Designing a nanobody against minor tail protein

The target is minor tail protein: MASTNADRIAIAEFMAGRGNKITPHNGDPGTTGASRIGTLEGNTTWGAGSVAGTVATVVGSAVPFSIPANTTVSHYGMWNGSTFLRGYPMDNPITVGAAATSVDITPTVKYNAA

The starting nanobody, numbered sequentially along its chain, is: EVQLVESGGGLVQAGGSLRLSCAASGFTISSAFMDWYRQAPGKQRVVVASIFLFDFTEYSNSVKGRFTISRDNAKNTVYLQMNSLKPEDTAVYYCAAYKRTGGPVKFDTYWGQGTQVTVSS

Here is the predicted structure of the unmutated complex.
């Protein structure tokens, strides 16, 4: 499918607009939202989509979490209320050291229709 | 008022096929994003197929190659053709529509009542 930049943006914004609840995970969330770190959750506010090359990107506002000591944040989950949508790997997993630490997750939805 | 009505579920033998329908009223599907979800007993509701603007489609890995989402804009209806059905496809299937309500990325989600699909071995 050949698509305009406006089409790519509309699709990416729709994918992001399915939900705005973000959860930190210490493993792959799978299809069910597994491996949540405690009950931590927060809401992002999605920004408008933009295009670089053939990739449309929608970036959500950073969501802060107080991550317990000695915990790795390897993935985040995206939800519509209680409905799990999908998991995403962190580009760089973050391991919190000996003290609980605030970790921001900036969720990103990308769409590429080459 | 947005309404979504699913139909076409039923009991089918493994390897069989079903076609689900989702008739929409209160909005025009050609300008909307539509999903099919399923919820197996004791499990969370998960997306299995999506149809975007311009009929671009995506599928979960568990159904890719077996299920096909499509739409008929004249009938304002979205379909899910399910082929090569397996017992693990047994679930209530829901269609969902996303209507933009404000801001750059703000949508309300509308759900149908669901239709039961049971695949026996």
């Amino acid at each position: 499918m050949a698509s305009t930049n406006a089409d790519r943006i509309a699709i990416a914004e729709f994918m992001a607009g399915r939900g705005n609840k973000i959860t930190p995970h210490n493993g792959d969330p799978g299809t069910t939202g597994a491996s949540r770190i405690g009950t931590l959750e927060g809401n992002t506010t999605w920004g408008a989509g933009s295009v670089a090359g053939t990739v449309a990107t929608v970036v959500g506002s950073a969501v802060p979490f107080s991550i317990p000591a000695n915990t790795t944040v390897s993935h985040y989950g995206m939800w519509n209320g209680s409905t799990f949508l999908r998991g995403y790997p962190m580009d760089n997993p973050i391991t919190v050291g000996a003290a609980a630490t605030s970790v921001d997750i900036t969720p990103t939805v990308k769409y590429n229709a080459a | 008022e947005v309404q979504l009505v699913e139909s076409g579920g039923g009991l089918v033998q493994a390897g069989g096929s079903l076609r689900l329908s989702c008739a929409a009223s209160g909005f025009t599907i050609s300008s909307a994003f539509m999903d099919w979800y399923r919820q197996a007993p004791g499990k969370q509701r998960v997306v299995v197929a999506s149809i975007f603007l311009f009929d671009f489609t995506e599928y979960s890995n568990s159904v890719k190659g077996r299920f096909t989402i499509s739409r008929d804009n004249a009938k304002n209806t979205v379909y899910l053709q399910m082929n090569s059905l397996k017992p693990e496809d047994t679930a209530v299937y829901y269609c969902a529509a996303y209507k933009r309500t404000g801001g750059p990325v703000k949508f309300d989600t509308y759900w149908g009542q669901g239709t039961q699909v049971t695949v026996s071995s």

All structures and outcomes here are computed predictions, and none has been tested by experiment.

In trial 1, what follows from the binder replacements D35I in CDR1 and S50R in CDR2? Both original residues engage R18 on a target helix, D35 through a salt bridge and S50 through a hydrogen bond.

Prediction: The pair is expected to hurt, and the starting design remains the current lead. The variant cannot be placed reliably on the target. Removing a negative charge and adding a positive one probably makes this site unwelcoming to the target's arginine.

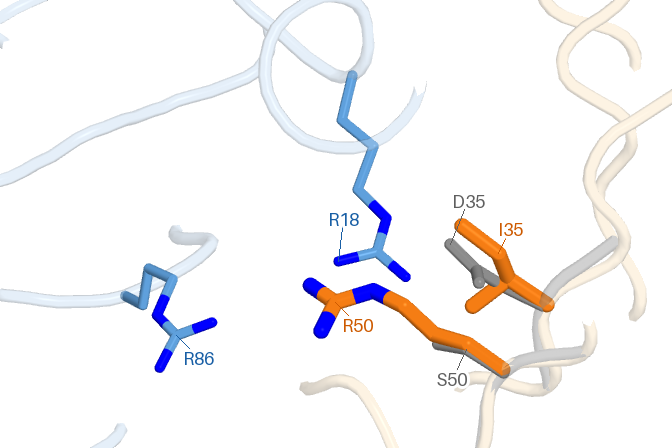
D35I and S50R overlaid on the earlier pose near target R18 and R86, with old side chains gray, new ones orange and target residues blue. Only one of the repeated predictions is pictured each time, with dashes for its possible hydrogen bonds; a bond that most other predictions lack is treated as absent in the text.

Trial 2 combines F33R in CDR1 with F107L in CDR3. Binder F33 rests against target F14 and R18, and binder F107 against target F14 and G17. What happens when both rings go?

Prediction: Predicted affinity decreases, and neither replacement is kept. No dependable pose emerges, but both changes could strip nonpolar cover from target F14, and the new arginine may repel target R18.

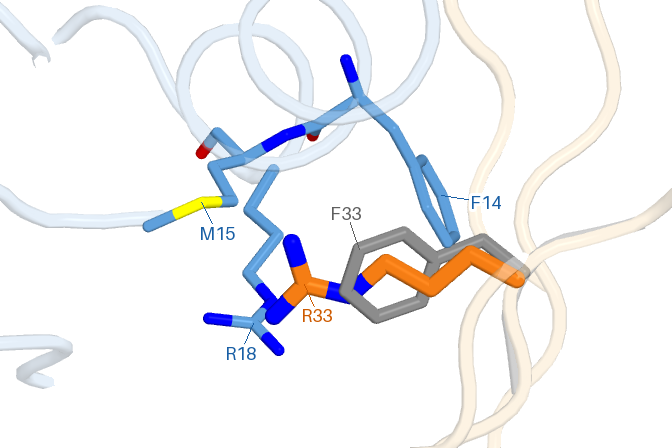
F33R overlaid on the earlier pose, beside target F14, M15 and R18.

What if F33R comes with F54Y instead, as in trial 3? Binder F33 again starts against target F14 and R18, while F54, in CDR2, touches target D7.

Prediction: This pair is also predicted to impair binding and is dropped, its position on the target uncertain. The shared arginine is the natural suspect, although neither trial tests it alone.

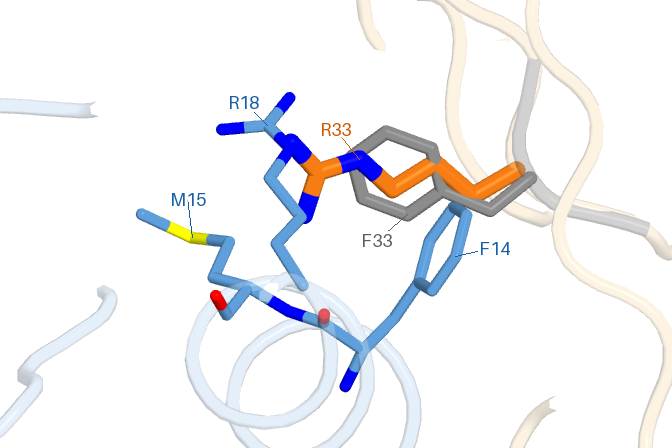
F33R superimposed on the earlier pose, with target F14, M15 and R18.

Trial 4 makes Y98Q and R100N in CDR3. Binder Y98 lies against target R18, and binder R100 only grazes target E13. How do two neutral amides fare here?

Prediction: They are predicted to be damaging, so the current lead stands. There is no trustworthy pose to inspect. Losing an aromatic face beside target R18, or a positive charge near target E13, could account for the result.

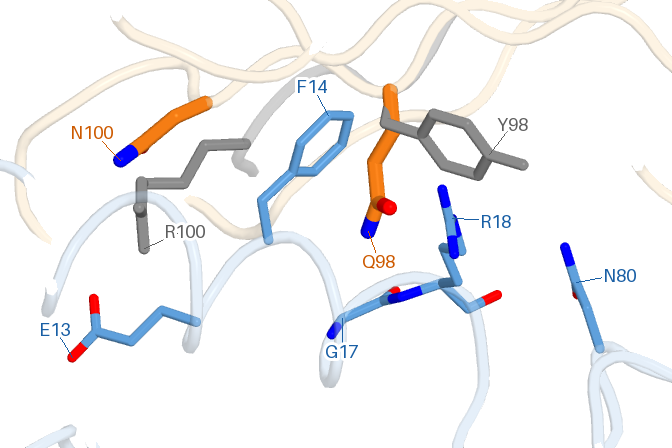
Y98Q and R100N overlaid on the earlier pose, near target E13, F14, R18 and N80.

What does P104R do alone in trial 5? This CDR3 proline touches A48 in a target loop.

Prediction: The replacement is predicted to be tolerated, with no clear gain, and is not adopted. Binder R104 keeps the contact with target A48 and forms a salt bridge with target E13, while binder F56 loses touch with target Y111. An exposed salt bridge may barely repay the cost of ordering a long side chain.

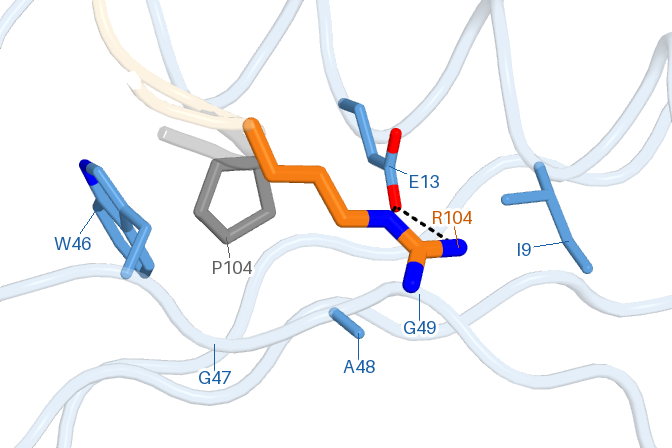
P104R among target E13, W46, G47 and A48.

Trial 6 introduces F33L in CDR1 and F56V in CDR2. Binder F33 meets target F14 and R18, and binder F56 meets target M1 and Y111. What comes of two smaller, aliphatic side chains?

Prediction: Predicted affinity increases greatly, and this becomes the current lead. L33 keeps both target partners, while V56 sits against target I11 and Y111. In CDR3, P104 gains target G47 and F107 gains target E13. The smaller residues may let the binder settle better against the helix, though this trial cannot divide the credit.

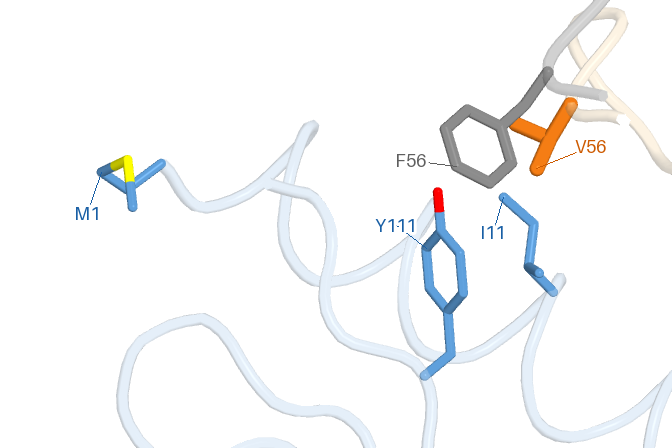
F56V with target M1, I11 and Y111.

How does the new lead respond to L33H and F54Y in trial 7? Binder L33 touches target F14 and R18, and binder F54 touches target D7.

Prediction: The pair is expected to hurt badly and is discarded. H33 retains the same neighbors, and Y54 even adds a hydrogen bond to target D7, so the contacts alone do not explain the loss. Burying more polar groups may cost more than that bond returns.

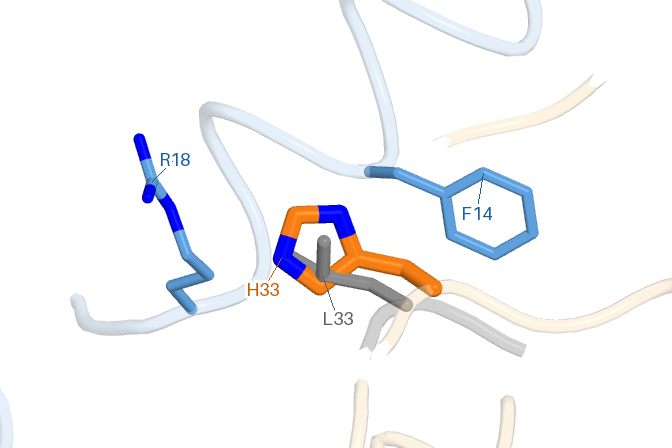
L33H beside target F14 and R18.

Trial 8 pairs the reversion V56F with V105P in CDR3. Binder V56 contacts target I11 and Y111, and binder V105 contacts target E13, A16 and W46. Does it matter that these are valines?

Prediction: Predicted affinity hardly changes, and the current lead keeps both valines. F56 adds target M15, while P105 exchanges target A16 for G47. This hints that L33 mattered more than V56 in trial 6, unless the two present replacements offset each other.

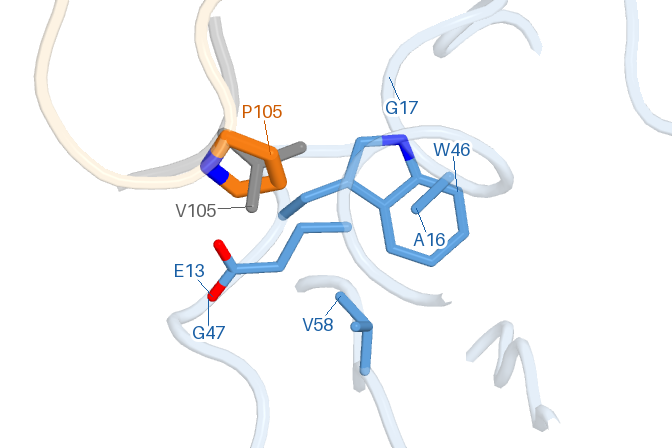
V105P near target E13, A16, W46 and G47.

Trial 9 repeats P104R, now in a design where the binder's proline touches both G47 and A48 of the target. Is the answer the same as before?

Prediction: This time the replacement is predicted to diminish binding, and proline stays. R104 finds no lasting partner on the target. It apparently gives up the loop contacts without the compensating salt bridge, suggesting that a replacement's value depends on the design around it.

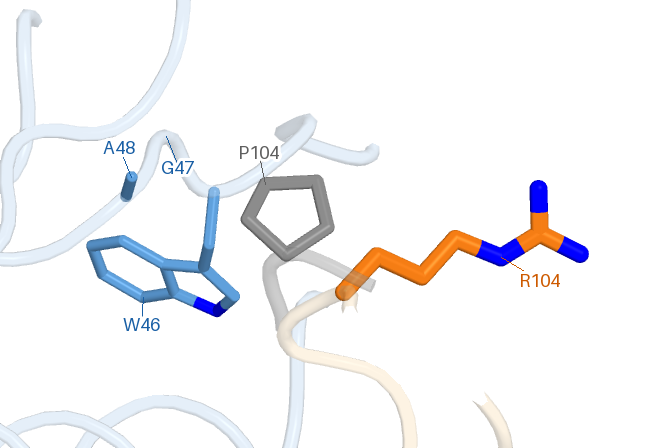
P104R beside target W46, G47 and A48.

What about F107V alone, in trial 10? This CDR3 ring lies across E13, F14 and G17 of the target helix.

Prediction: Predicted affinity decreases sharply, so F107 is retained. Valine still reaches target F14 and G17 but not E13. Binder P104 loses target G47, although binder R100 picks up target F14. Glycine leaves an open patch on a helix, and a broad ring probably covers it much better than a short, branched side chain.

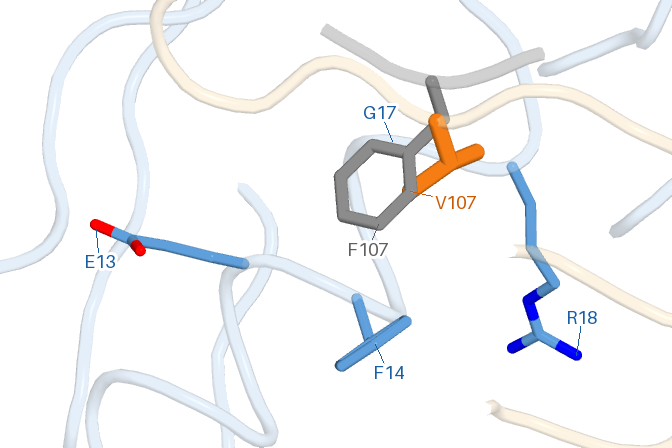
F107V against target E13, F14, G17 and R18.

Trial 11 makes R100L and P104E. In the current lead, binder R100 forms a salt bridge with target E13, and binder P104 rests on target G47 and A48. How does a more negative CDR3 fare?

Prediction: The combination is predicted to be very damaging and is set aside. No convincing bound arrangement is found. Target E13 would lose a positive partner and gain a negative neighbor, which is a plausible cause.

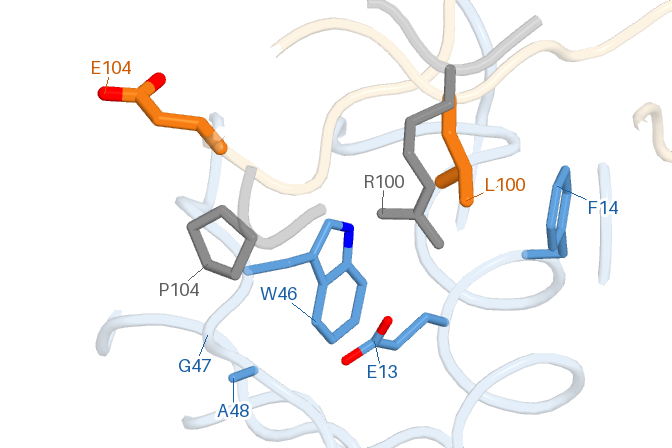
R100L and P104E overlaid on the earlier pose, near target E13, F14, G47 and A48.

What happens to CDR1 with L33M and D35Q in trial 12? Binder L33 contacts target F14 and R18, and binder D35 pairs its charge with that same arginine.

Prediction: These replacements are predicted to impair binding severely, and neither is carried forward. The new contacts are uncertain. Because methionine remains nonpolar while glutamine gives up the charge, the lost salt bridge seems the likelier cause.

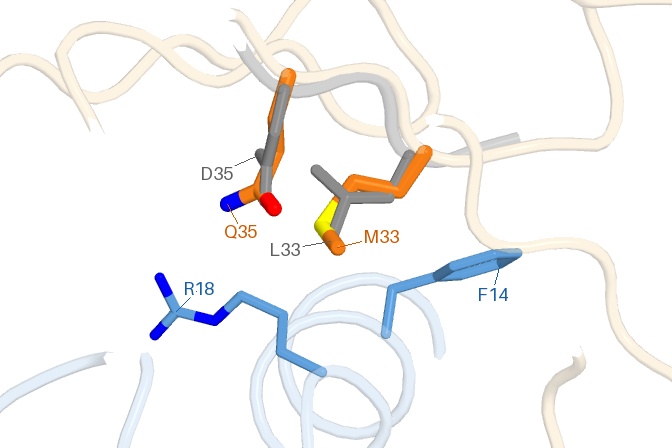
L33M and D35Q with target F14 and R18.

Trial 13 places a proline in CDR2 through F52P. The original ring lies on I11 and M15 of the target helix. What would you expect?

Prediction: Proline is predicted to be tolerated, but it does not displace the current lead. P52 keeps target M15, and the neighboring binder residue L53 takes over the contact with target I11. The loop seems able to share out this nonpolar coverage.

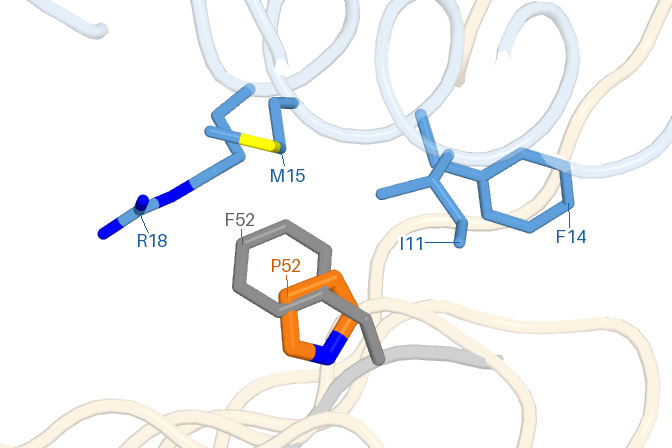
F52P near target I11, F14, M15 and R18.

And F52I together with P104G, in trial 14? Binder F52 covers target I11 and M15, while binder P104 meets target G47 and A48.

Prediction: The pair is expected neither to help nor to hurt appreciably, and is not kept. I52 preserves both helix contacts, G104 makes no persistent contact, and binder E58 gains a salt bridge to target R18. Isoleucine appears an adequate substitute, and the new bridge may balance the lost loop contacts.

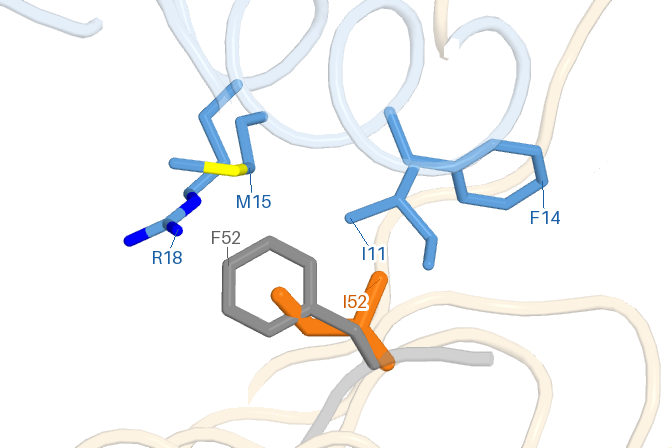
F52I beside target I11, F14, M15 and R18.

Trial 15 brings two tryptophans into CDR2, F52W and E58W. Binder F52 touches target I11 and M15, and binder E58 forms a salt bridge with R86 on a target strand. What does the added bulk do?

Prediction: It is predicted to diminish binding greatly, leaving the current lead unchanged. W52 extends to target Y111, but binder V56 loses target I11, and W58 merely brushes target R86. The lost charge pair, crowding within CDR2, or both may be responsible.

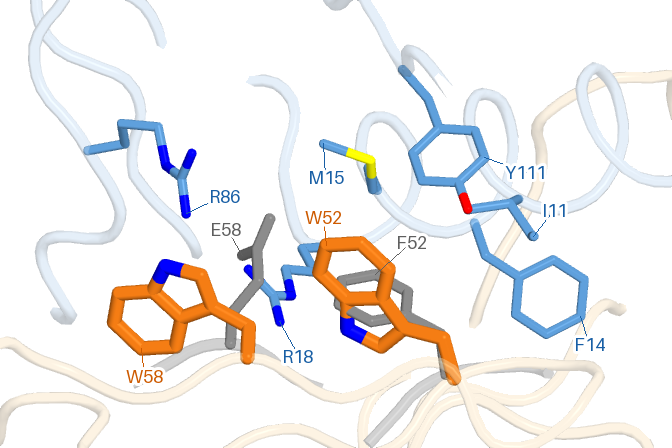
F52W and E58W among target I11, M15, R18, R86 and Y111.

In trial 16, D35Q and Y98D move a negative charge from CDR1 to CDR3. Binder D35 makes a salt bridge to target R18, and binder Y98 lies against that arginine. Does the location of the charge matter?

Prediction: Predicted affinity decreases steeply, and the pair is dropped. With no reliable pose, the reason is tentative: an acid at binder position 98 may replace neither the geometry of the original bridge nor the aromatic surface.

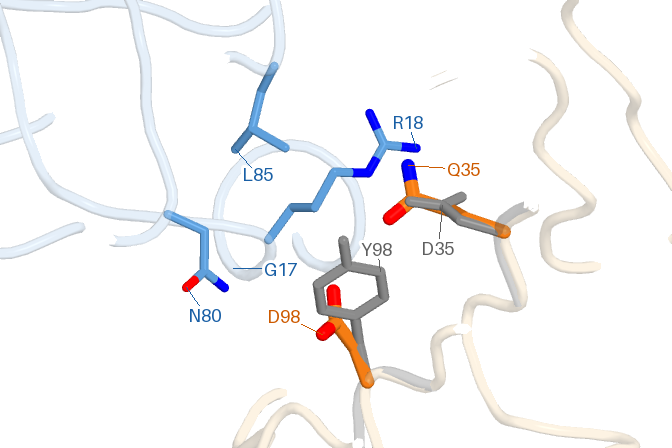
D35Q and Y98D overlaid on the earlier pose, with target G17, R18, N80 and L85.

What results from combining F52I and R100L in trial 17? Binder F52 sits on target I11 and M15, and binder R100 pairs with target E13.

Prediction: The combination is expected to hurt greatly and is not adopted. Its placement on the target is unresolved. F52I was part of a tolerated pair in trial 14, whereas R100L also featured in the large loss of trial 11, so suspicion falls on removing the binder's arginine.

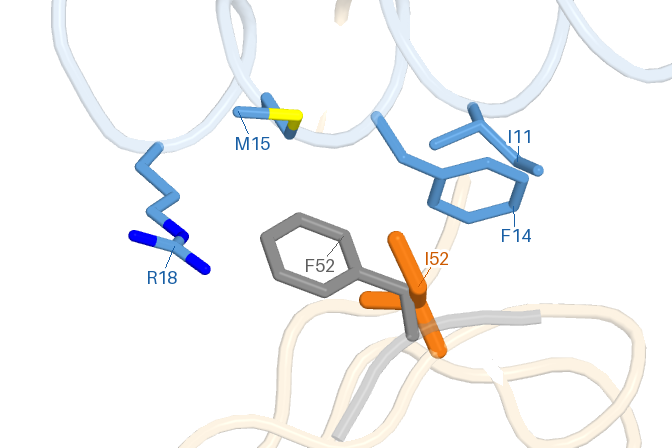
F52I overlaid on the earlier pose, near target I11, F14, M15 and R18.

Trial 18 makes only Y98F, removing the hydroxyl from the CDR3 ring that lies against target R18. Which way, if any, does this move things?

Prediction: The replacement is predicted to improve binding and joins the current lead. F98 stays against target R18, and binder framework residue R45 gains contact with target T83. The ring appears to be the useful part, and shedding the hydroxyl may ease its burial or allow a closer framework approach.

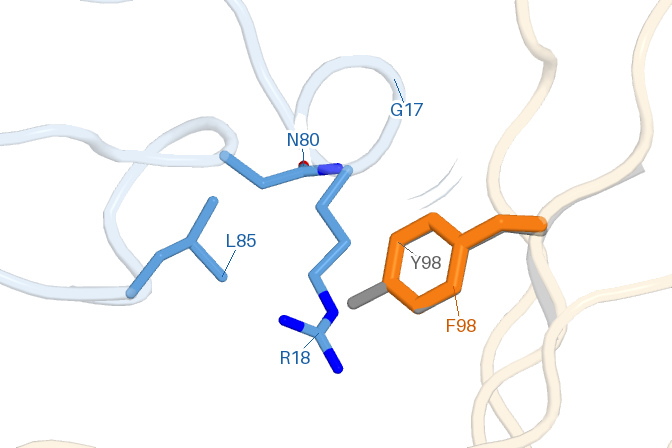
Y98F with target G17, R18, N80 and L85.

What do D108E and T109D do to CDR3 in trial 19? Binder D108 has no consistent target partner, while binder T109 forms a hydrogen bond with target N80.

Prediction: Together they are predicted to be advantageous, and both are kept. E108 still lacks a regular partner, and D109 preserves the hydrogen bond. The contact changes lie in the binder framework: V46 meets target F84, V47 makes a backbone-to-backbone hydrogen bond with target F84 and touches target L85, and W111 leaves target T83. The benefit may come indirectly from a better fit along this target strand, and cannot be assigned to either replacement.

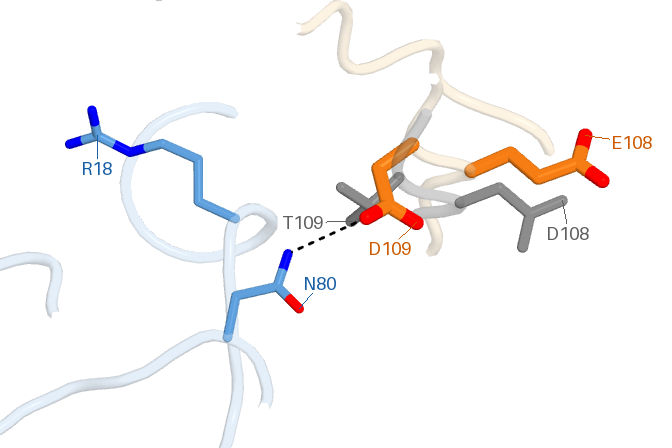
D108E and T109D near target R18 and N80.

The best design overall carries F33L, F56V, Y98F, D108E and T109D. Its interface is modelled with confidence, and its predicted binding is far better than that of the starting nanobody. Its sequence is: EVQLVESGGGLVQAGGSLRLSCAASGFTISSALMDWYRQAPGKQRVVVASIFLFDVTEYSNSVKGRFTISRDNAKNTVYLQMNSLKPEDTAVYYCAAFKRTGGPVKFEDYWGQGTQVTVSS

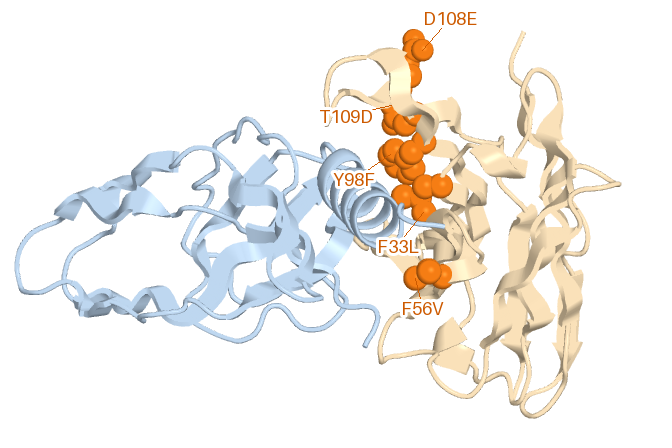
The whole final complex, with the target pale blue, the binder pale orange and side chains that differ from the start as orange spheres.

So what does this target want from a binder? The predictions favor surrounding target R18 with both polar partners and nonpolar surfaces. On the binder, D35 and E58 supply salt bridges, S50 a hydrogen bond, and L33 and F98 the packing, with phenylalanine preferred to tyrosine at 98. Along the same helix, they favor a broad ring at binder position 107 over target E13, F14 and G17, and probably a positive charge at binder position 100 for target E13.

Around this core, the favored design covers target I11, M15 and Y111 with nonpolar residues at binder positions 52 and 56, where several shapes appear acceptable. Binder position 105 likewise appears to accept valine or proline beside target W46. Binder D109 holds target N80, binder E58 also reaches target R86, and framework residues 45 to 47 run along the target strand from T83 to L85.

The predictions argue against shrinking binder F107 to valine, and against arginine at 104 once the proline there is seated on the target loop. With less certainty, because the replacements came in pairs, they also disfavor arginine or histidine at binder position 33, tyrosine at 54, tryptophans at 52 and 58 together, and loss of the ring at 98 or the charges at 35 and 100. They reward preserving the charge pairs and refining the nonpolar fit more consistently than they reward an extra side-chain bond.